# An antibody Fv against a bacterial KaiB family protein

Our starting design is an antibody Fv that sits across the strands and neighbouring helices of a bacterial circadian clock protein of the KaiB family. The binding effects we discuss, like the structures, are all computed, and nothing has been measured.

The target: MDTEQGQYVLRLYISGMTSNSRKAIENTKKICDEFLEGHYELEIIDIHQQPIFAKEGQIVAAPTLVKELPPPLRKFIGDMSKTERILAGLDLRKKN

The starting design: VH: EVQLVESGGVLVKPGGSLKLSCAASGFTFGSRAMSWVRQTPEKRLEWVATIPRLNGTPYYTDDVKGRFTVSRDNARNNLFLQMSHLRSEDTGIYYCSRFRFTSGLEFWGRGTTLTVSS VL: DIQMTQSPTSLSVSVGETVTITCRISENILSYVAWYQQKEGKSPQLLVYAESKLADGVPSRFSGSGSGTQYSLKINSLQSEDFGNYYCQHYLFSTLTFGGGTKVEIK

Computed backbone of the complex, before any changes:
């Protein structure tokens, strides 16, 4: 039973399965698995297939990673390759 | 302990309507995506629908778009599948399941059997 | 649409044999693949997720592997309780697709 409180809630918006989208998915997975394993929810949303989600998420670029929980809300644009910037924005500590 | 109990499956004539329910317990229901999966008489598994956490916009397999609506009552820990214009191909065991990006369909209910036959 | 082709459709094997089930996927889904076991009269249960991670309580004789468009489930030294149906599934998006299933039965 997963009873962990304080889980991270993340959404990754992509527009089609492009090279940038693939990188963003892979990089986000690495960060979450390494630093948040067992403590996150991540939804991957393809706004090319479902455009209504772009409006709902206030997304002006893709890929965009959104941390909804814990507060405050944070957004990161691009392929998520700048790991240290992502970790800092998620209030996470890089392992040595 | 996570428990998922589906109900509402019965015999229905083609063209009919039916609402399935899934009662959830043992986890924070509103914080999790939930899916409906059906198993055909030939034992194939077919994804039907997923509803994101809280009240996010649902996803449907093409075969059911316009006919099925998934919804959730987060206050009462219930997941629903409203079905209309039922066809014989909709016959099967309907499971609800908790969906996670990290692990897929982690927990499955017991299933409820829908038969669509004249 | 993502197509998933699971093979073989069925296997007749003896206890102690090693079984490999393969799932080919029409697109690269970045190792977001799960495997499920369904015993007769029961609901499916998660065995493997994220291509190779074992779900809680799953014996180590089960293993998943693969990348890109091809993934496998291996059962080393199959036990009598391992007979049943096995399904691969992708879950990269909130839209899910299953393989056709593999029946593993006693020889």
């Amino acid at each position: 039973m997963d009873t962990e409180q304080g889980q991270y809630v993340l959404r990754l918006y992509i527009s089609g399965m492009t090279s940038n989208s693939r990188k963003a998915i892979e990089n986000t997975k690495k960060i979450c698995d390494e630093f948040l394993e067992g403590h996150y929810e991540l939804e991957i949303i393809d706004i090319h297939q479902q455009p209504i989600f772009a409006k709902e998420g206030q997304i002006v670029a893709a890929p965009t990673l959104v941390k909804e929980l814990p507060p405050p809300l944070r957004k990161f644009i691009g392929d998520m390759s700048k790991t240290e910037r992502i970790l800092a924005g998620l209030d996470l500590r890089k392992k040595n | 302990e996570v428990q998922l109990v589906e109900s509402g499956g019965v015999l229905v004539k083609p063209g009919g309507s039916l609402k399935l329910s899934c009662a959830a317990s043992g986890f924070t229901f509103g914080s999790r995506a939930m899916s409906w999966v059906r198993q055909t008489p030939e034992k194939r598994l077919e994804w039907v629908a997923t509803i994101p956490r809280l009240n996010g916009t649902p996803y449907y397999t093409d075969d059911v778009k316009g006919r099925f609506t998934v919804s959730r009552d987060n206050a009462r820990n219930n997941l629903f599948l409203q079905m209309s214009h039922l066809r014989s191909e909709d016959t099967g065991i309907y499971y609800c399941s908790r969906f996670r990006f990290t692990s897929g369909l982690e927990f499955w209910g017991r299933g409820t059997t829908l038969t669509v036959s004249s | 649409d993502i197509q998933m082709t699971q093979s073989p459709t069925s296997l007749s094997v003896s206890v102690g044999e090693t079984v490999t089930i393969t799932c080919r996927i029409s697109e690269n889904i970045l190792s977001y693949v799960a495997w499920y076991q369904q015993k007769e009269g029961k609901s499916p249960q998660l065995l493997v997720y994220a291509e190779s991670k074992l779900a809680d309580g799953v014996p180590s004789r089960f293993s998943g592997s693969g990348s890109g468009t091809q993934y496998s489930l291996k059962i080393n030294s199959l036990q009598s309780e391992d007979f049943g149906n096995y399904y691969c599934q992708h879950y990269l998006f909130s839209t899910l697709t299953f393989g056709g299933g593999t029946k593993v039965e006693i020889k």

Numbering is sequential along each chain. Antibody residues are marked VH or VL, and unmarked residues belong to the target.

The heavy chain covers an acidic stretch of strand. VH Arg32 and VH Arg100 form salt bridges with Glu41, VH Tyr59 hydrogen-bonds to Glu43, and VH Phe101 rests against Leu42 and Ile44. The light chain supplies greasier contacts: VL Leu30 and VL Tyr32 meet the helix around Ile25, while VL Phe93 reaches Ile14, Met17 and Ile44. Each mutant is built on the running best and compared with it.

## The strand face and its borders

We begin with VH Arg53→Phe in CDR-H2, where the arginine leans against Val9. The change is predicted to strengthen binding, and this mutant becomes the running best. The pose shifts, the phenylalanine lies across Val9, Arg11, Glu41, Leu42 and Glu43, and its backbone hydrogen-bonds to Arg11. Next door, VH Leu54 settles against Val9 and Leu69. A flat, neutral ring probably covers this surface well without bringing positive charge near Arg11.

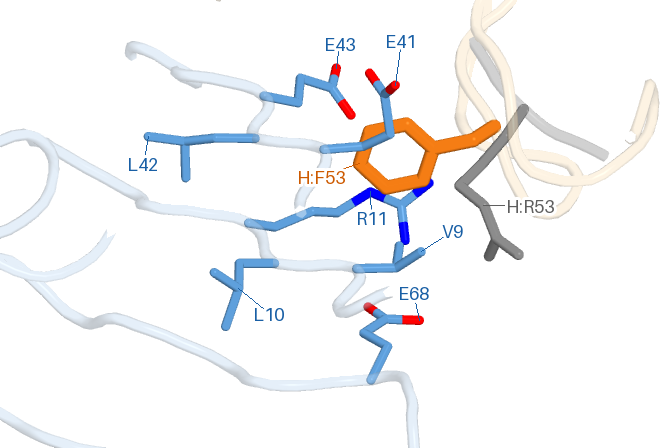
VH Arg53→Phe near target Val9, Arg11, Glu41 and Glu43, with the old side chain gray, the new one orange and target residues blue. Dashes in these pictures mark polar contacts in a single prediction; some don't hold up in repeat predictions, and the text doesn't count them.

VL Thr95→Leu alters a CDR-L3 residue with no lasting target contact. Predicted binding is much weaker. The leucine makes no contact either, yet VH Tyr59 loses its hydrogen bond to Glu43. The effect may be indirect, through the way the loops support each other.

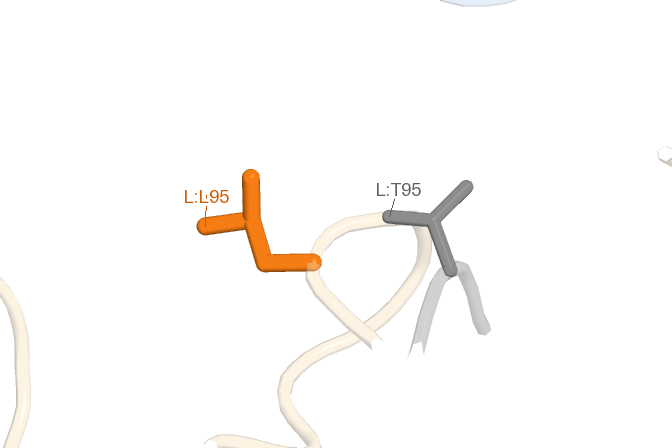
VL Thr95→Leu, with the old binder overlaid on the new pose and no target residue near enough to draw.

In CDR-H1, VH Thr28→Gly removes a side chain that just grazes Glu4. This is predicted to be tolerated, with no real gain, so we keep threonine. Glycine only skims Asp2 and Glu4, suggesting that the side chain contributes little.

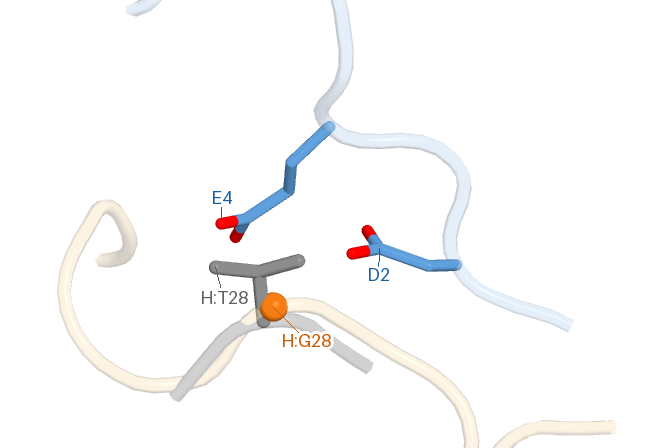
VH Thr28→Gly beside target Asp2 and Glu4.

## CDR-H2 and its neighbours over Arg11 and Glu43

Now take VH Pro52→Arg + VH Phe53→Arg + VH Phe99→Glu. The proline rests on Glu43, VH Phe53 spans the strands, and VH Phe99 brushes Glu41. The combination is predicted to be severely damaging. In a shifted pose, VH Arg52 pairs with Glu43, though close to the like-charged Arg11, and VH Arg53 pairs with Glu68. VH Glu99 stays marginal. The ring's broad contact and those of VH Leu54 are gone, which may outweigh the new salt bridges.

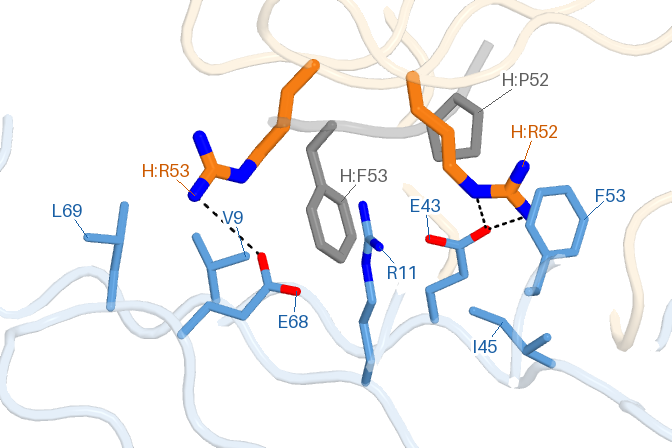
VH Pro52→Arg + VH Phe53→Arg among target Val9, Arg11, Glu43 and Glu68.

The next mutant is VH Phe53→Arg + VH Arg100→Thr + VL Glu51→Gly. Besides the ring, it replaces the arginine that holds Glu41 and the Tyr40 backbone, and a glutamate clear of the target. Predicted binding falls sharply. VH Arg53 reaches Glu68 but sits near Arg11, VH Thr100 hardly meets Glu41, and VL Gly51 touches nothing. Either heavy-chain loss could be responsible.

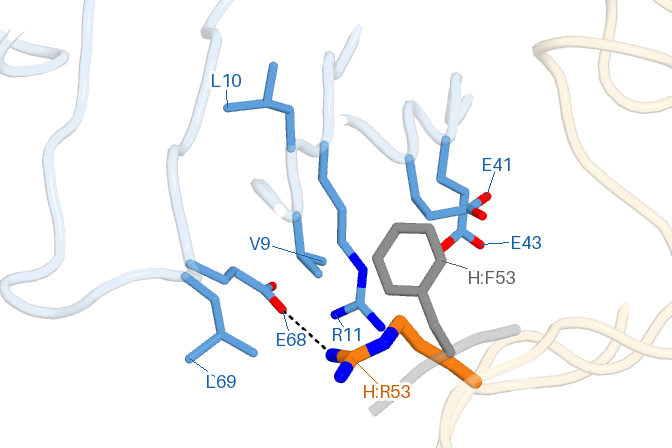
VH Phe53→Arg near target Val9, Arg11 and Glu68.

VH Leu54→Arg + VH Tyr59→Arg + VL Ser94→Lys brings in positive charge. The leucine covers Val9 and Leu69, the tyrosine meets Glu43 and Gln50, and the serine grazes Glu43. Together they are predicted to weaken binding greatly. VH Arg59 forms a salt bridge with Glu43, VH Arg54 is left with a backbone hydrogen bond to Arg11, and VL Lys94 skims Gln49. Charge pairing apparently cannot make up for the lost packing.

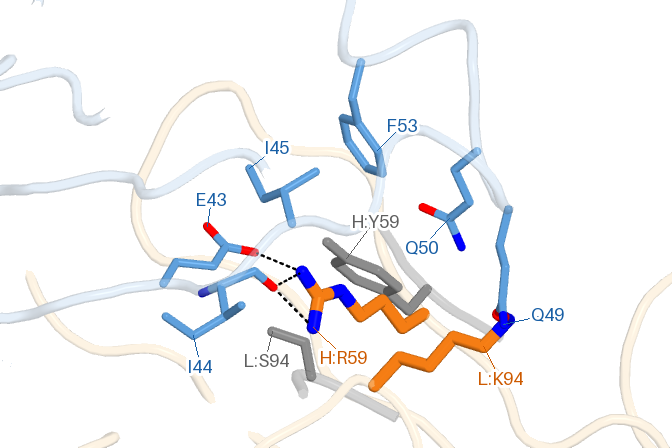
VH Tyr59→Arg + VL Ser94→Lys near target Glu43, Gln49 and Gln50.

VH Tyr59→His tests that tyrosine alone, with its hydrogen bond to Glu43 and its contact with Gln50. Predicted binding is weaker. Histidine hydrogen-bonds to both and touches target Phe53, so local contacts do not readily explain the result. VH Arg100 does lose its packing against Glu41, perhaps because the smaller ring seats the interface differently.

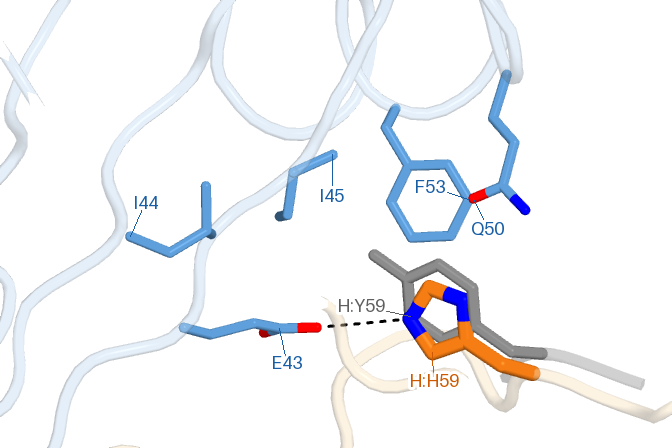
VH Tyr59→His near target Glu43, Gln50 and Phe53.

## Between the CDR-H1 rim and the strands

Back at the rim, VH Thr28→Asn replaces the threonine that grazes Glu4. Predicted binding is essentially unchanged, and the running best stands. Asparagine makes no lasting contact, again suggesting a peripheral position.

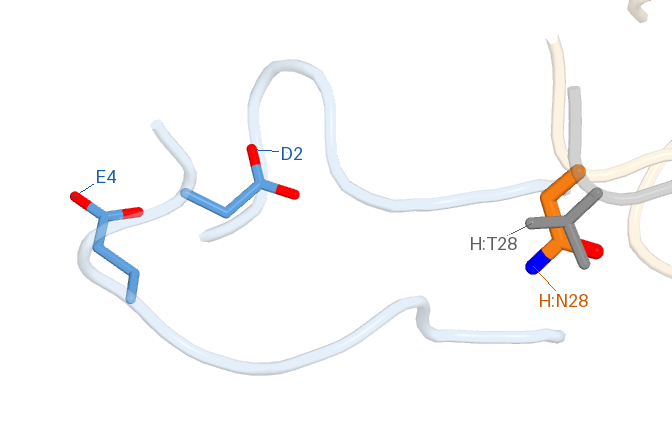
VH Thr28→Asn beside target Asp2 and Glu4.

VH Tyr59→Ile puts a branched hydrocarbon where the tyrosine meets Glu43 and Gln50. This is predicted to be strongly damaging. Isoleucine lies against Gln50 and target Phe53 but cannot hydrogen-bond to Glu43, and VH Arg100 again loses packing. Since histidine keeps that bond and costs less, a polar ring seems valuable here.

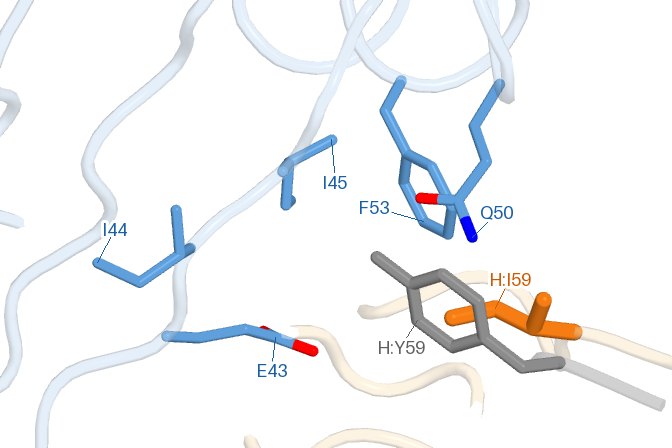
VH Tyr59→Ile near target Glu43, Gln50 and Phe53.

Consider VH Phe53→Arg + VH Pro58→Lys + VL Ser94→Ala. The ring spans the strands, whereas the proline and serine only brush Gln50 and Glu43, respectively. The set is predicted to weaken binding. VH Arg53 retains just Val9, the other new residues make no lasting contact, and VH Pro52 and VH Leu54 lose packing. Removing the ring is a plausible cause, though it is not isolated here.

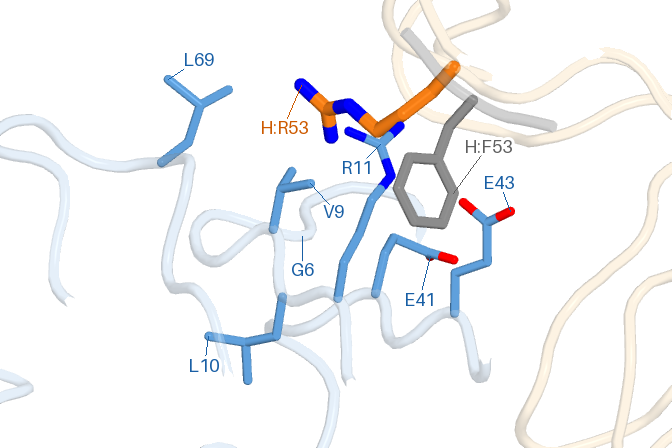
VH Phe53→Arg near target Val9, Arg11, Glu41 and Glu43.

VH Phe53→Tyr adds a hydroxyl to that ring, which lies between Val9 and Glu43. The change is predicted to be tolerated without advantage, so phenylalanine stays. Tyrosine still covers Val9, Arg11 and Glu41 and adds hydrogen bonds to the backbone of Leu10 and Glu43. The aromatic surface they share is probably what counts.

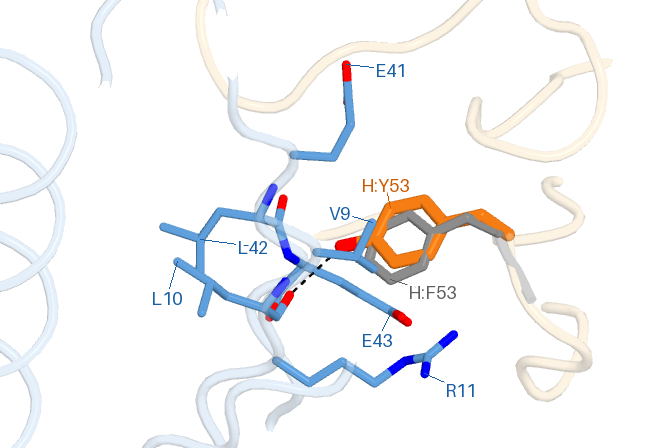
VH Phe53→Tyr among target Val9, Leu10, Arg11, Glu41 and Glu43.

With VH Ser31→Asn we alter a residue in glancing contact with Val9 and Glu41. Predicted binding hardly moves, and serine is retained. Asparagine only skims Gln7 and Glu41, as we might expect at a loosely fitted edge.

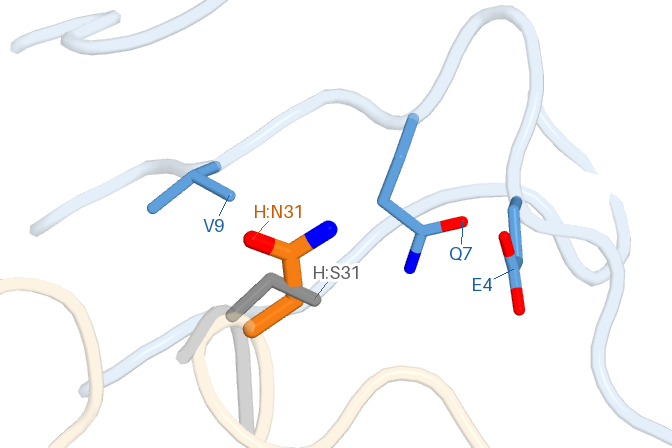
VH Ser31→Asn near target Glu4, Gln7 and Val9.

VH Ser31→Lys + VH Pro58→Arg + VL Asn28→Gly changes that serine along with residues that graze Gln50 and Arg22, respectively. Here predicted binding is weaker. The lysine finds no firm partner, the arginine and glycine make no lasting contact, and VH Phe101 loses touch with Lys29. The contacts explain little, although replacing a proline and adding a glycine could loosen the loops.

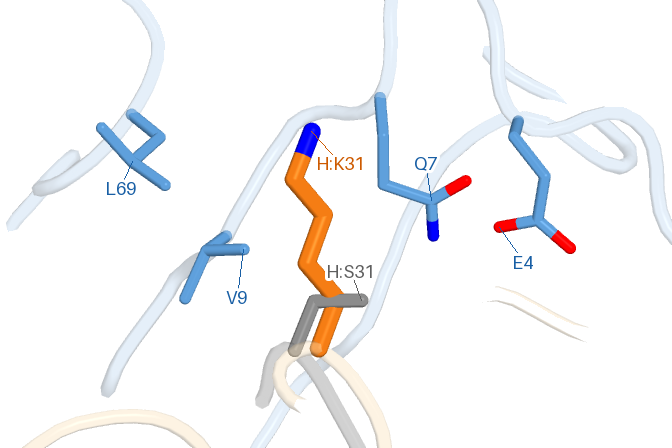
VH Ser31→Lys near target Glu4, Gln7 and Val9.

## The Ile25 helix and the strands beside it

Next comes VH Pro52→Arg + VH Asn55→Gly + VL Leu30→Phe. The proline rests on Glu43, the asparagine is clear of the target, and the leucine touches Met17 and Ile25. This combination is predicted to be advantageous and becomes the running best.

As the pose shifts, VL Phe30 spreads over Met17, Arg22, Ile25 and Glu26, and its backbone hydrogen-bonds to Lys29. VH Arg52 bridges Glu43 and Glu68 despite lying against Arg11, while VH Gly55 makes no contact. VH Tyr59 gains a hydrogen bond to Arg11, though VH Phe53 loses its own and VH Arg32 releases Glu41. Broader helix coverage and charge pairing may both help, but we cannot divide the credit. VH Arg52 also appeared in a mutant with much weaker predicted binding, so its company seems to matter.

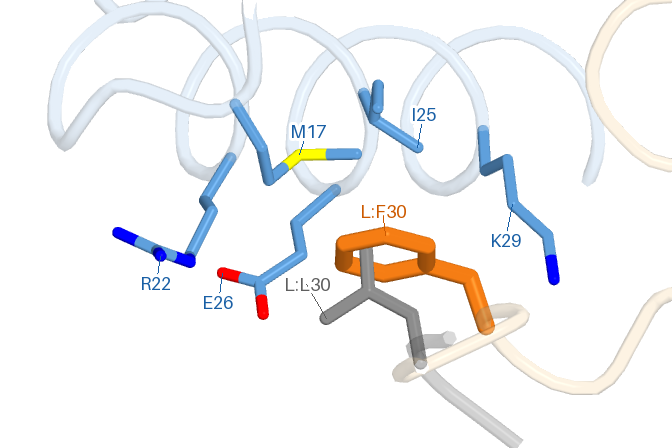
VL Leu30→Phe against target Met17, Arg22, Ile25, Glu26 and Lys29.

On this background we try VH Leu54→Phe + VH Gly56→Thr + VH Tyr59→Glu. The leucine covers Val9, Glu68 and Leu69, the glycine skims Glu56, and the tyrosine hydrogen-bonds to Arg11 and Glu43. Predicted binding is far weaker. VH Phe54 keeps Glu68 and Leu69, and VH Thr56 meets target Phe53, but VH Glu59 puts negative charge beside Glu43. That repulsion may contribute, as may the lost bridge from VH Arg52 to Glu68.

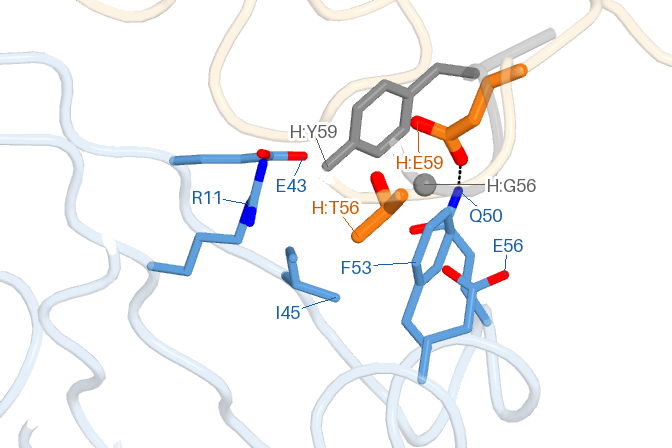
VH Gly56→Thr + VH Tyr59→Glu near target Arg11, Glu43, Phe53 and Glu56.

VL Leu92→Asn makes a residue polar where it only brushes Ile44. The change is predicted to weaken binding substantially. Asparagine brushes Ile44 too, but the pose shifts, and the links from VH Arg52 to Glu68 and from VH Tyr59 to Arg11 break. The leucine may help position the loops.

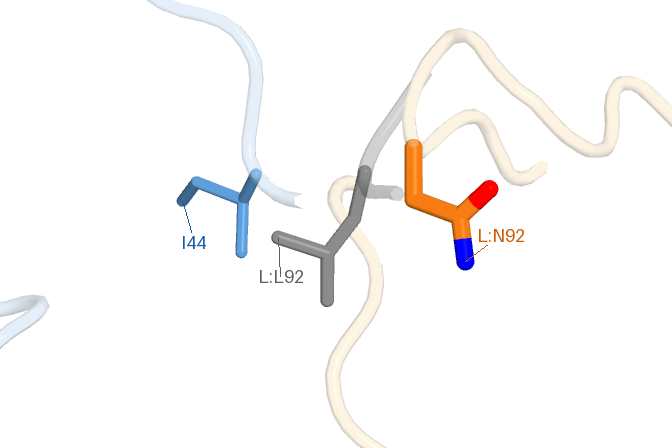
VL Leu92→Asn beside target Ile44.

In VH Pro58→Lys + VL Tyr32→Ala + VL Glu51→Ala, the proline grazes target Phe53, the tyrosine lies against Lys29 and Ile44, and the glutamate is out of contact. The set is predicted to be damaging. None of the replacements holds the target, and VL Phe30 loses its hydrogen bond to Lys29. The missing tyrosine ring is a likely contributor, though the other changes may share the cost.

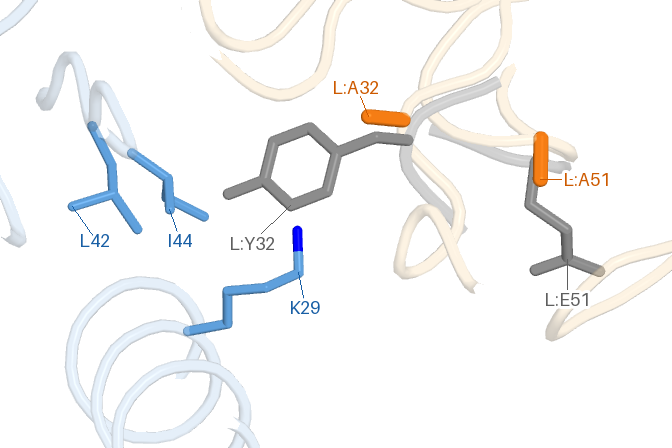
VL Tyr32→Ala + VL Glu51→Ala near target Lys29, Leu42 and Ile44.

VH Arg32→Gln neutralizes a side chain that now only skims Asp2. Predicted binding is weaker. Glutamine grazes Glu4, while VH Arg52 trades Glu68 for Glu56 and VH Tyr59 loses Arg11. Positive charge may help orient the antibody near this acidic segment even without a stable salt bridge.

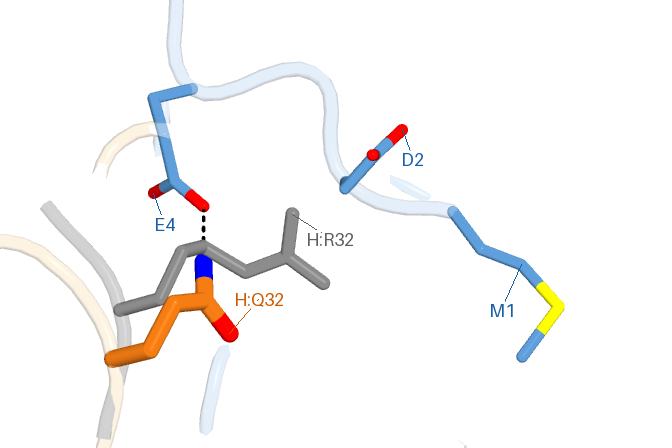
VH Arg32→Gln near target Met1, Asp2 and Glu4.

## What this surface asks of a binder

The best design carries VH Pro52→Arg + VH Arg53→Phe + VH Asn55→Gly + VL Leu30→Phe. Its predicted binding is much stronger than the starting design's, and its interface is modelled with confidence.

Its sequence: VH: EVQLVESGGVLVKPGGSLKLSCAASGFTFGSRAMSWVRQTPEKRLEWVATIRFLGGTPYYTDDVKGRFTVSRDNARNNLFLQMSHLRSEDTGIYYCSRFRFTSGLEFWGRGTTLTVSS VL: DIQMTQSPTSLSVSVGETVTITCRISENIFSYVAWYQQKEGKSPQLLVYAESKLADGVPSRFSGSGSGTQYSLKINSLQSEDFGNYYCQHYLFSTLTFGGGTKVEIK

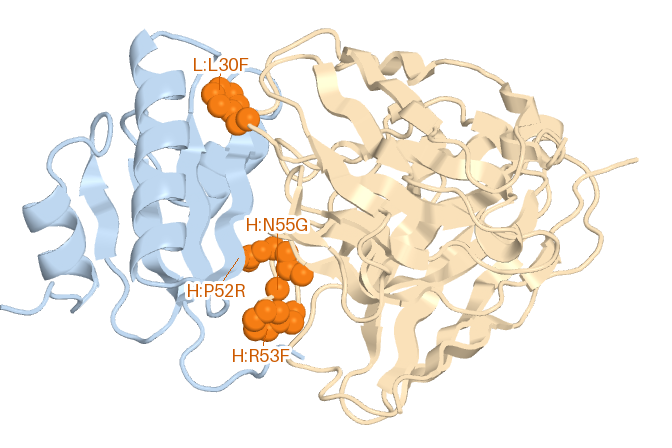
The final complex, with the target pale blue, the binder pale orange and the side chains that differ from the start as orange spheres.

On the strands, the predictions favor an aromatic ring at VH 53, although it is not among the main contacts in the final pose, and tyrosine at VH 59 to hydrogen-bond with Glu43. The best design also pairs VH Arg100 with Glu41 and VH Arg52 with Glu43 and Glu68, and covers Val9 and Leu69 with VH Leu54, though none of these is tested alone. VH Thr57, VH Phe101 and VH Thr102 complete this face and are never varied.

Around Met17, Ile25 and Ile44, the favored design presents aromatic rings at VL 30, 32 and 93. The predictions also support keeping VH Arg32, VL Leu92 and VL Thr95, despite their slight or absent contacts, while VH 28 and 31 accept the small neutral replacements tried. They argue against arginine at VH 53, against replacing VH Tyr59, and against giving up good packing merely to add a salt bridge.